The starting design was a nanobody that sat against PaREP1, a protein from Pyrobaculum, using all three of its CDR loops. Residues are numbered sequentially along each chain, without an antibody numbering scheme.

Target sequence: MYKNAAGKAFQAVKAYLAAVAAEKREALAQYYPGERTVQKKKVAVIDLLIAYMPTTRMKEVAARLGDRELELVVEKALDLHQFQYNGLDREGVFSRYTTLEIVERDVKDVVEFVKRRIKSGT

Starting nanobody: QVQLQESGGGLVQAGGSLRLSCTTSGLYSSIIELSWFRQAPGEEREFVGAILRRGGSIDYADSVKGRFTISRDNAKNTFYLQMNSLKTEDTAVYYCAALAFGLDDLAPREDYWGQGTQVTVSS

Structure prediction before any mutation:
């Protein structure tokens, strides 16, 4: 229940980040040069990055887009991702959440951010 | 880093079936494409098939088309090779390999390999 909601919120941010990155592809491409062969086709690395949006690259991409609010929301989404797989963790090693109340609040904040950004753009 | 582990190998009679699993640890979202290879003793590694993690485009070697099926389960961070109508010539060590974004590289790398699992098909 809480893990499913956290996972959906995280995926919403990842999808939104990928959409913004696609819109600003030209500005990002300078940081991600080169091509790779995928199933006998050459594909630009920037296009692979946008299409796959690896979890470990999300903060970096948000920073390179120059969108500080999105970068901060990405941090919260990454915390929700850890919670999705590891649950609560009193020691903060495998998850930064110690209470479900704060998980629920962060899910709501992340979802509202994405909703606002979609309404105001594309 | 991307870590791959195969499982599900074993002994099976010709005409039988096996399902291999390739489980990824920690960096499943970094995988662009998962490939299956096999290597019989004294032979070169042979491409079996590959699947894109997103979109699900699948490519098979002609020698296994119609008998083998590749799939993935994103919820379990796992790729599968379903092998049906097995023949003695399918005997080999089976490997999964990935094209994936590593932690230190700006571009994805093609050299992530599992340790392999033995499949033996008896007549």
């Amino acid at each position: 229940m809480y893990k499913n909601a956290a996972g959906k919120a995280f995926q919403a941010v990842k999808a939104y980040l990928a959409a913004v990155a696609a819109e600003k592809r030209e500005a990002l491409a300078q940081y991600y040069p080169g091509e790779r062969t995928v199933q006998k086709k050459k594909v630009a690395v920037i296009d692979l990055l946008i299409a796959y949006m690896p979890t470990t690259r999300m903060k970096e991409v948000a920073a390179r887009l120059g969108d500080r609010e999105l970068e901060l929301v990405v941090e919260k989404a990454l915390d929700l991702h850890q919670f999705q797989y590891n649950g609560l963790d009193r020691e903060g090693v495998f998850s930064r959440y110690t209470t479900l109340e704060i998980v629920e609040r962060d899910v709501k904040d992340v979802v509202e951010f994405v909703k606002r950004r979609i309404k105001s753009g594309t | 880093q991307v870590q791959l582990q195969e499982s599900g190998g074993g002994l099976v009679q010709a005409g039988g079936s096996l399902r291999l699993s390739c489980t990824t640890s920690g960096l499943y979202s970094s995988i662009i494409e998962l490939s299956w290879f096999r290597q019989a003793p004294g032979e070169e590694r042979e491409f079996v098939g590959a699947i894109l993690r997103r979109g699900g485009s699948i490519d098979y070697a002609d020698s296994v088309k119609g008998r083998f099926t590749i799939s993935r389960d994103n919820a379990k961070n796992t790729f599968y090779l379903q092998m049906n109508s097995l023949k003695t010539e399918d005997t080999a060590v089976y490997y999964c390999a990935a094209l994936a974004f590593g932690l230190d590289d700006l571009a994805p790398r093609e050299d992530y390999w599992g340790q392999g699992t033995q499949v033996t098909v008896s007549s």

In CDR1, S29 hydrogen-bonded to the target's T55 and E33 to its Q39, while I32 lay against its V38, L48 and Y52. CDR2 met target Q39 through L52 and S57, and target Y52 through R53 and R54. In CDR3, F101 rested on the target's L48, L49 and P54, and the loop's backbone hydrogen-bonded to target R36 and R57.

Every structure here, and every verdict on whether binding went up, went down or held, came from computation rather than measurement. Each step made two substitutions in the working design, the best nanobody up to that point.

## Step 1: CDR2

With L52→F/D59→N, predicted affinity fell sharply. L52 had packed against target Q39, while D59 only grazed target Q39 and K40. The variant had no reliable pose, so crowding by the new ring was only one possible explanation.

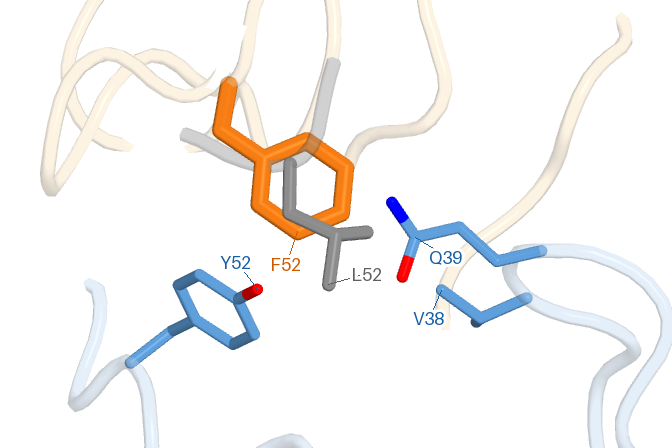
L52→F near target V38, Q39 and Y52, with the old side chain gray, the new one orange and target residues blue. Dashes in these pictures mark polar contacts in a single prediction; some don't hold up in repeat predictions, and the text doesn't count them.

## Step 2: CDR1 and CDR3

I32→Y/L103→K was predicted to weaken binding greatly. I32 had nestled among three hydrophobic target side chains, and L103 against target T56. No trustworthy pose emerged; perhaps tyrosine was too bulky, or lysine was unwelcome near target R57.

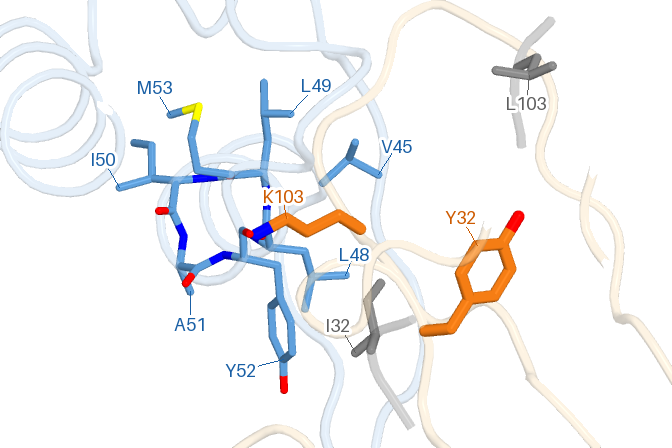
I32→Y/L103→K laid onto the earlier pose, near target V45, L48, L49 and Y52.

## Step 3: CDR1

Predicted binding was much weaker with S29→G/I32→L, and the nanobody could not be placed with confidence. Glycine removed the hydroxyl available to target T55, and leucine moved the branch point of a well-packed side chain. Either could have mattered.

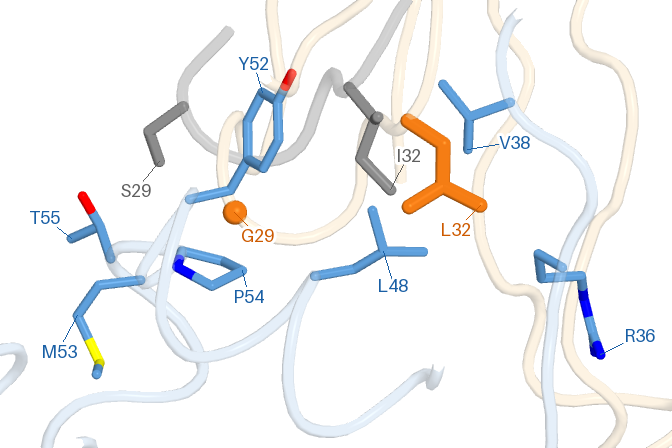
S29→G/I32→L laid onto the earlier pose, near target V38, L48, Y52 and T55.

## Step 4: CDR2 and CDR3

After S57→L/A107→W, the modelled interface deteriorated badly, leaving no dependable pose. Leucine could not reproduce serine's side-chain hydrogen bond to target Q39, and tryptophan may have overfilled the space where alanine met target V45.

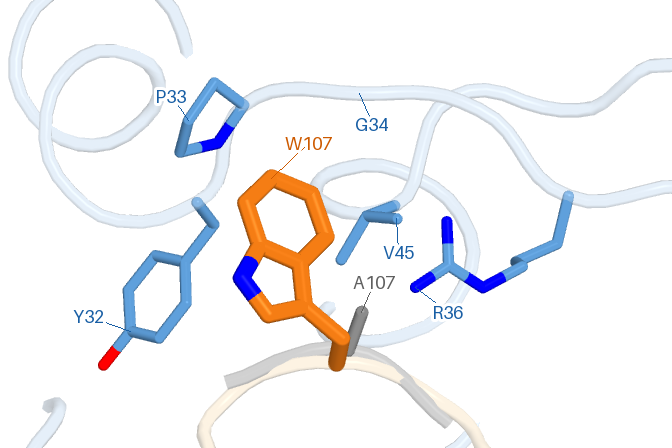
A107→W near target Y32, R36 and V45.

## Step 5: CDR1 and CDR3

S29→P/E110→K was predicted to diminish binding. Proline made no lasting contact where serine had hydrogen-bonded to both the side chain and backbone of target T55, and the bond from E33 to target Q39 also vanished. Position 110 merely brushed target T37 before and after, making the CDR1 losses the likelier cause.

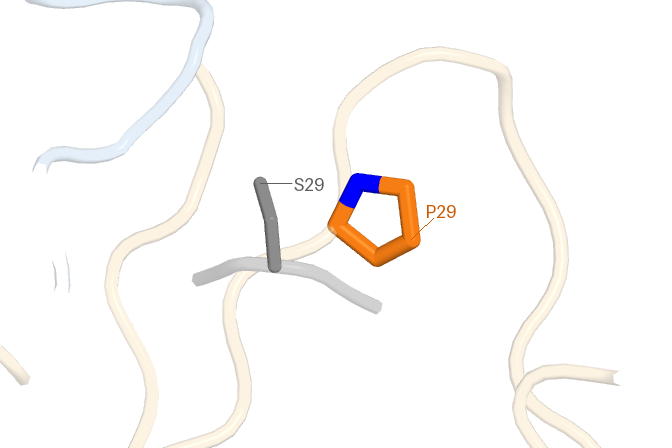
S29→P with the old binder laid onto the new pose, and no target residue close enough to draw.

## Step 6: CDR1 and CDR3

For I32→L/F101→Y, predicted affinity dropped steeply and the pose became uncertain. Both original residues had packed on target L48. Tyrosine may have brought a hydroxyl into greasy surroundings, but leucine at 32 had also featured in step 3.

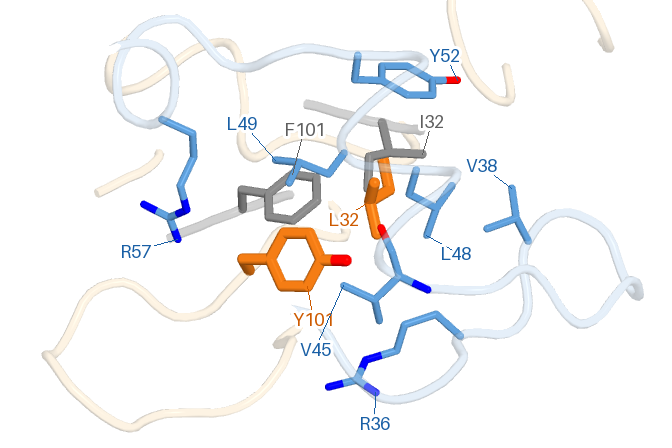
I32→L/F101→Y laid onto the earlier pose, near target L48, L49, Y52 and R57.

## Step 7: CDR1 and CDR3

I32→L/D105→P left predicted binding far weaker, with no credible pose. D105 had hydrogen-bonded to target R57 through its backbone, which proline could have distorted. The recurring leucine again clouded the interpretation.

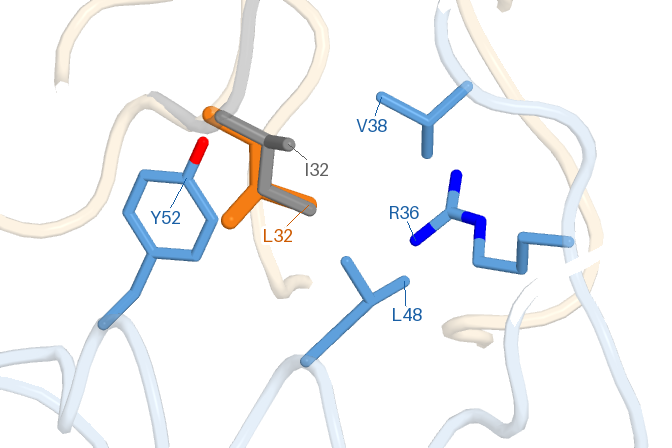
I32→L near target R36, V38, L48 and Y52.

## Step 8: CDR2 and CDR3

The modelled interface deteriorated severely with S57→Y/G102→R, and no pose was convincing. Two small residues, hydrogen-bonded to target Q39 and R57 respectively, had become large ones. The new arginine may also have been repelled by the target's R57.

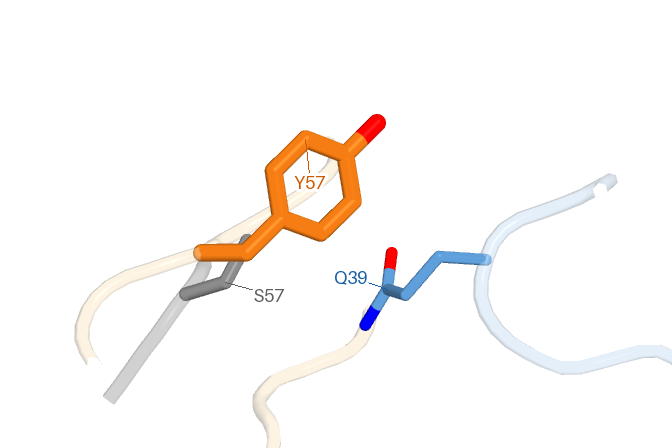
S57→Y beside target Q39.

## Step 9: CDR2 and CDR3

S57→R/P108→T was predicted to diminish binding drastically. Serine's short reach to target Q39 was replaced, along with the proline ring that lay on target R36 and V45. Without a reliable pose, the two effects could not be separated.

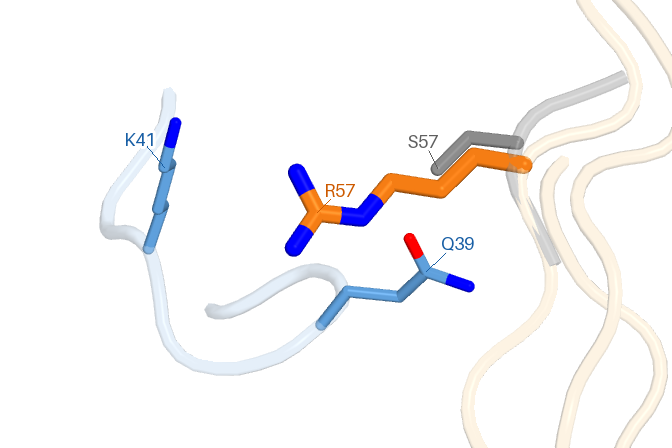
S57→R near target Q39 and K41.

## Step 10: CDR1 and CDR3

Predicted affinity plunged with I31→K/G102→Q, and the placement was again doubtful. I31 had scarcely reached target Y52, whereas the backbone of G102 had bonded to target R57. Together with step 8, this suggested that the loop might need glycine's small size or flexibility.

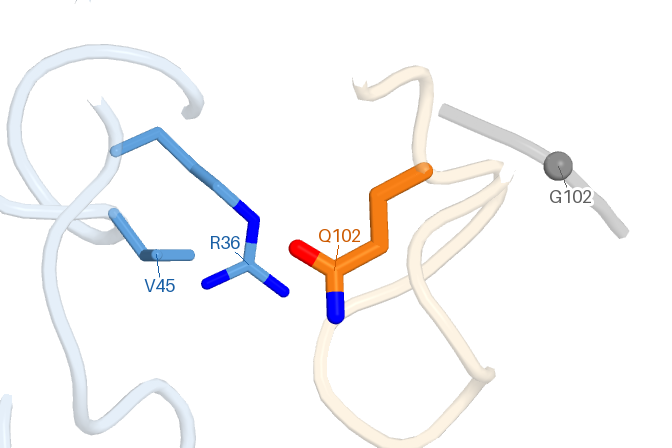
G102→Q laid onto the earlier pose, near target R36 and V45.

## Step 11: CDR2 and CDR3

R54→K/L103→P left predicted binding essentially unchanged, and the working design stayed as it was. Lysine, also long and positive, kept arginine's hydrogen bond to the backbone of target A51 and its packing on target Y52. Proline gave up the contact with target T56 and only skimmed target R57, suggesting that the T56 contact was dispensable.

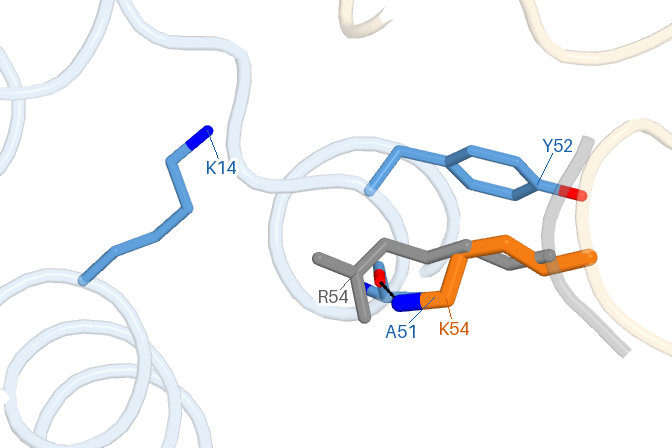
R54→K near target K14, A51 and Y52.

## Step 12: CDR2 and CDR3

I51→S/P108→Y was predicted to weaken binding substantially and yielded no secure pose. I51 had hardly met target Q39, though it may have supported the nanobody's fold. Tyrosine at 108 may have fitted poorly where compact proline had met target R36 and V45.

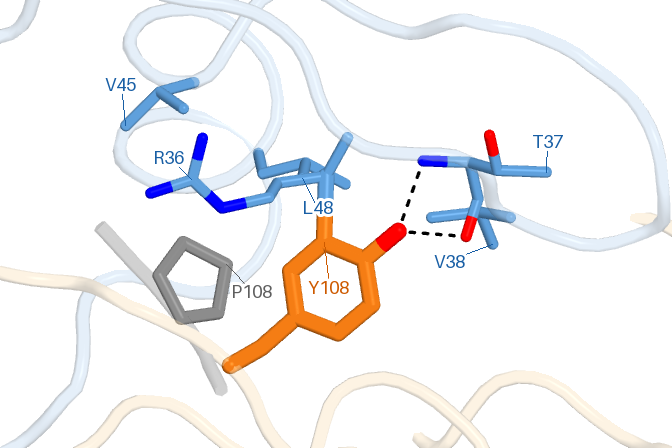
P108→Y near target R36, V38, V45 and L48.

## Step 13: CDR1

With S29→D/E33→Q, predicted affinity rose, and the variant became the working design. Aspartate kept both hydrogen bonds to target T55, packed against target P54 and T55, and formed a salt bridge with target K14. Glutamine lost the hydrogen bond that E33 had made to target Q39. The new charge pair was the plausible source of the gain, although it was never tested alone.

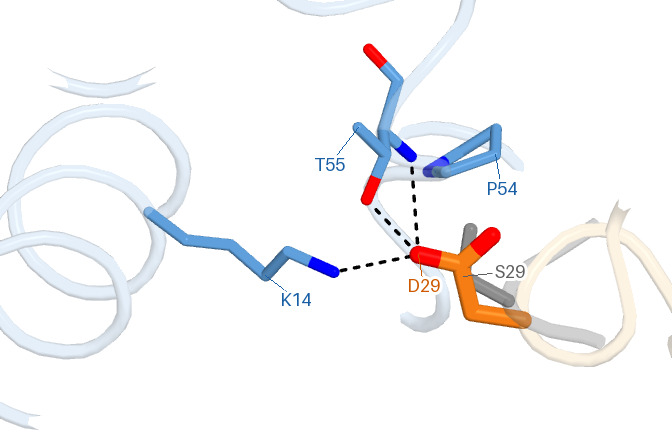
S29→D near target K14, P54 and T55.

## Step 14: CDR2 and CDR3

Predicted binding was weaker with L52→I/L106→F. Isoleucine still packed on target Q39 and added target V38, while phenylalanine lay on target Y32 as leucine had. These contacts did not explain the decline.

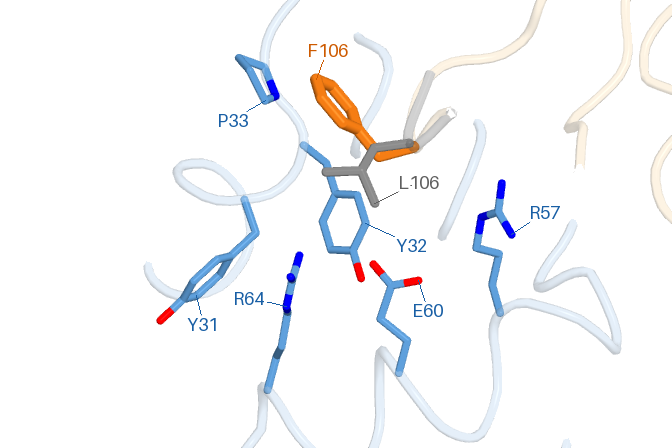
L106→F near target Y31, Y32, R57 and E60.

## Step 15: CDR2

L52→W/S57→D made the modelled interface deteriorate markedly. Tryptophan spread across target V38, Q39 and Y52 and hydrogen-bonded to Q39, but aspartate lost both of serine's bonds to that same glutamine. The extra packing apparently could not compensate, or the large ring itself displaced position 57.

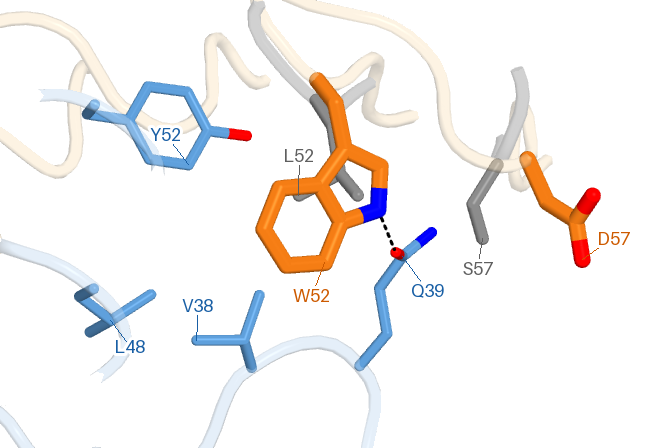
L52→W/S57→D near target V38, Q39, L48 and Y52.

## Step 16: CDR1 and CDR2

Predicted affinity fell a long way with I32→L/R54→K. Both new residues kept their predecessors' contacts, but neighbouring R53 stopped packing on target Y52. Since lysine had been tolerated in step 11, and every variant with leucine at 32 had fared badly, suspicion fell on the leucine's shape.

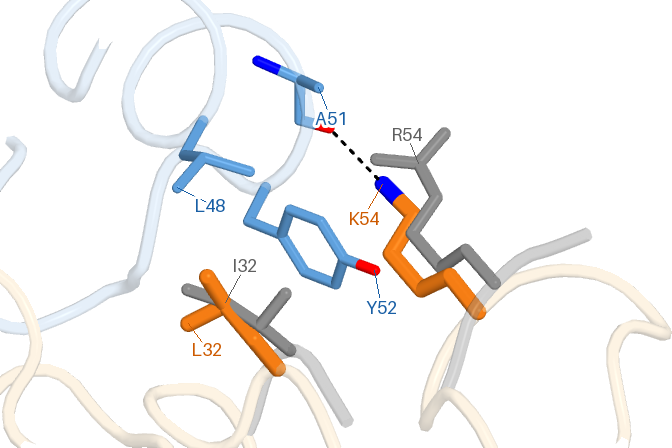
I32→L/R54→K near target L48, A51 and Y52.

## Step 17: CDR2 and CDR3

R54→L/F101→W was predicted to boost binding, and both substitutions joined the working design. Leucine stayed on target Y52 but gave up the hydrogen bond to target A51. Tryptophan retained phenylalanine's contacts with target L48, L49 and P54 and extended to target Y52 and R57. G102 lost its bond to target R57, and L103 its packing on target T56. The broader ring may have outweighed those losses, though leucine could have contributed too.

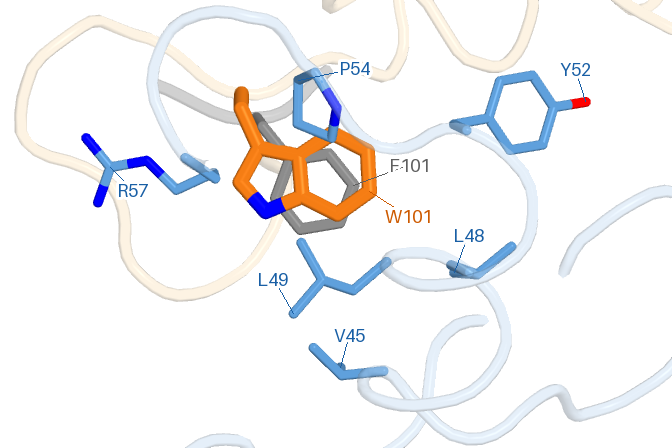
F101→W among target L48, L49, Y52, P54 and R57.

## Step 18: CDR1 and CDR2

With Q33→V/L54→F, predicted binding was considerably weaker. Position 33 remained at the fringe, and phenylalanine added packing on target A51. However, two binder backbone hydrogen bonds disappeared, from I32 to target Y52 and from L103 to target R57, suggesting that the loops had shifted.

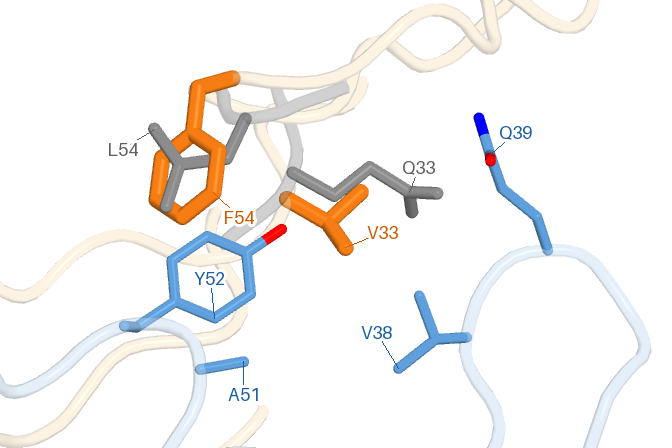
Q33→V/L54→F near target V38, Q39, A51 and Y52.

## The design and its target

The best design overall came from step 17 and carried S29→D/E33→Q/R54→L/F101→W. Its predicted binding was far stronger than the starting design's, and its interface was modelled with confidence.

Final nanobody: QVQLQESGGGLVQAGGSLRLSCTTSGLYDSIIQLSWFRQAPGEEREFVGAILRLGGSIDYADSVKGRFTISRDNAKNTFYLQMNSLKTEDTAVYYCAALAWGLDDLAPREDYWGQGTQVTVSS

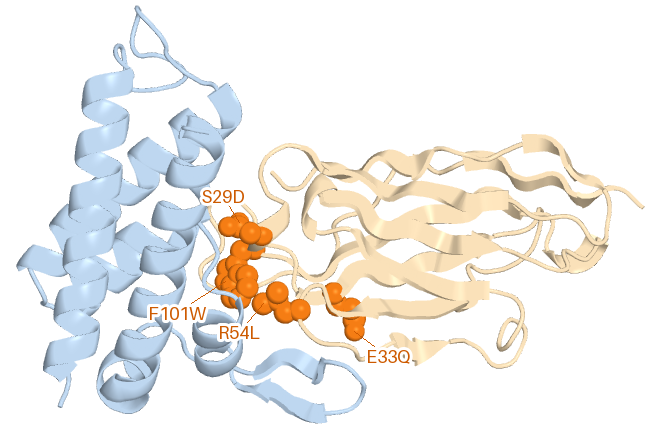
The final complex, with the target pale blue, the binder pale orange and side chains that differ from the start as orange spheres.

The predictions favored hydrophobic cover for the target's L48, L49, Y52 and P54: a broad tryptophan at binder position 101 and isoleucine at 32, with R53 and L54 also resting on target Y52. Around that patch, they favored a short acidic residue at 29 for target K14 and T55, and leucine at 52 with a small serine at 57 for target Q39. In CDR3, the backbone at 103 and 105 held target R57, while compact A107 and P108 met target V45, with P108 also engaging target R36.

They disfavored variants with leucine or tyrosine at 32, replacements for S57, G102 or P108, and added bulk that came at the expense of hydrogen bonds. Because substitutions always came in pairs, each of these preferences remained an inference.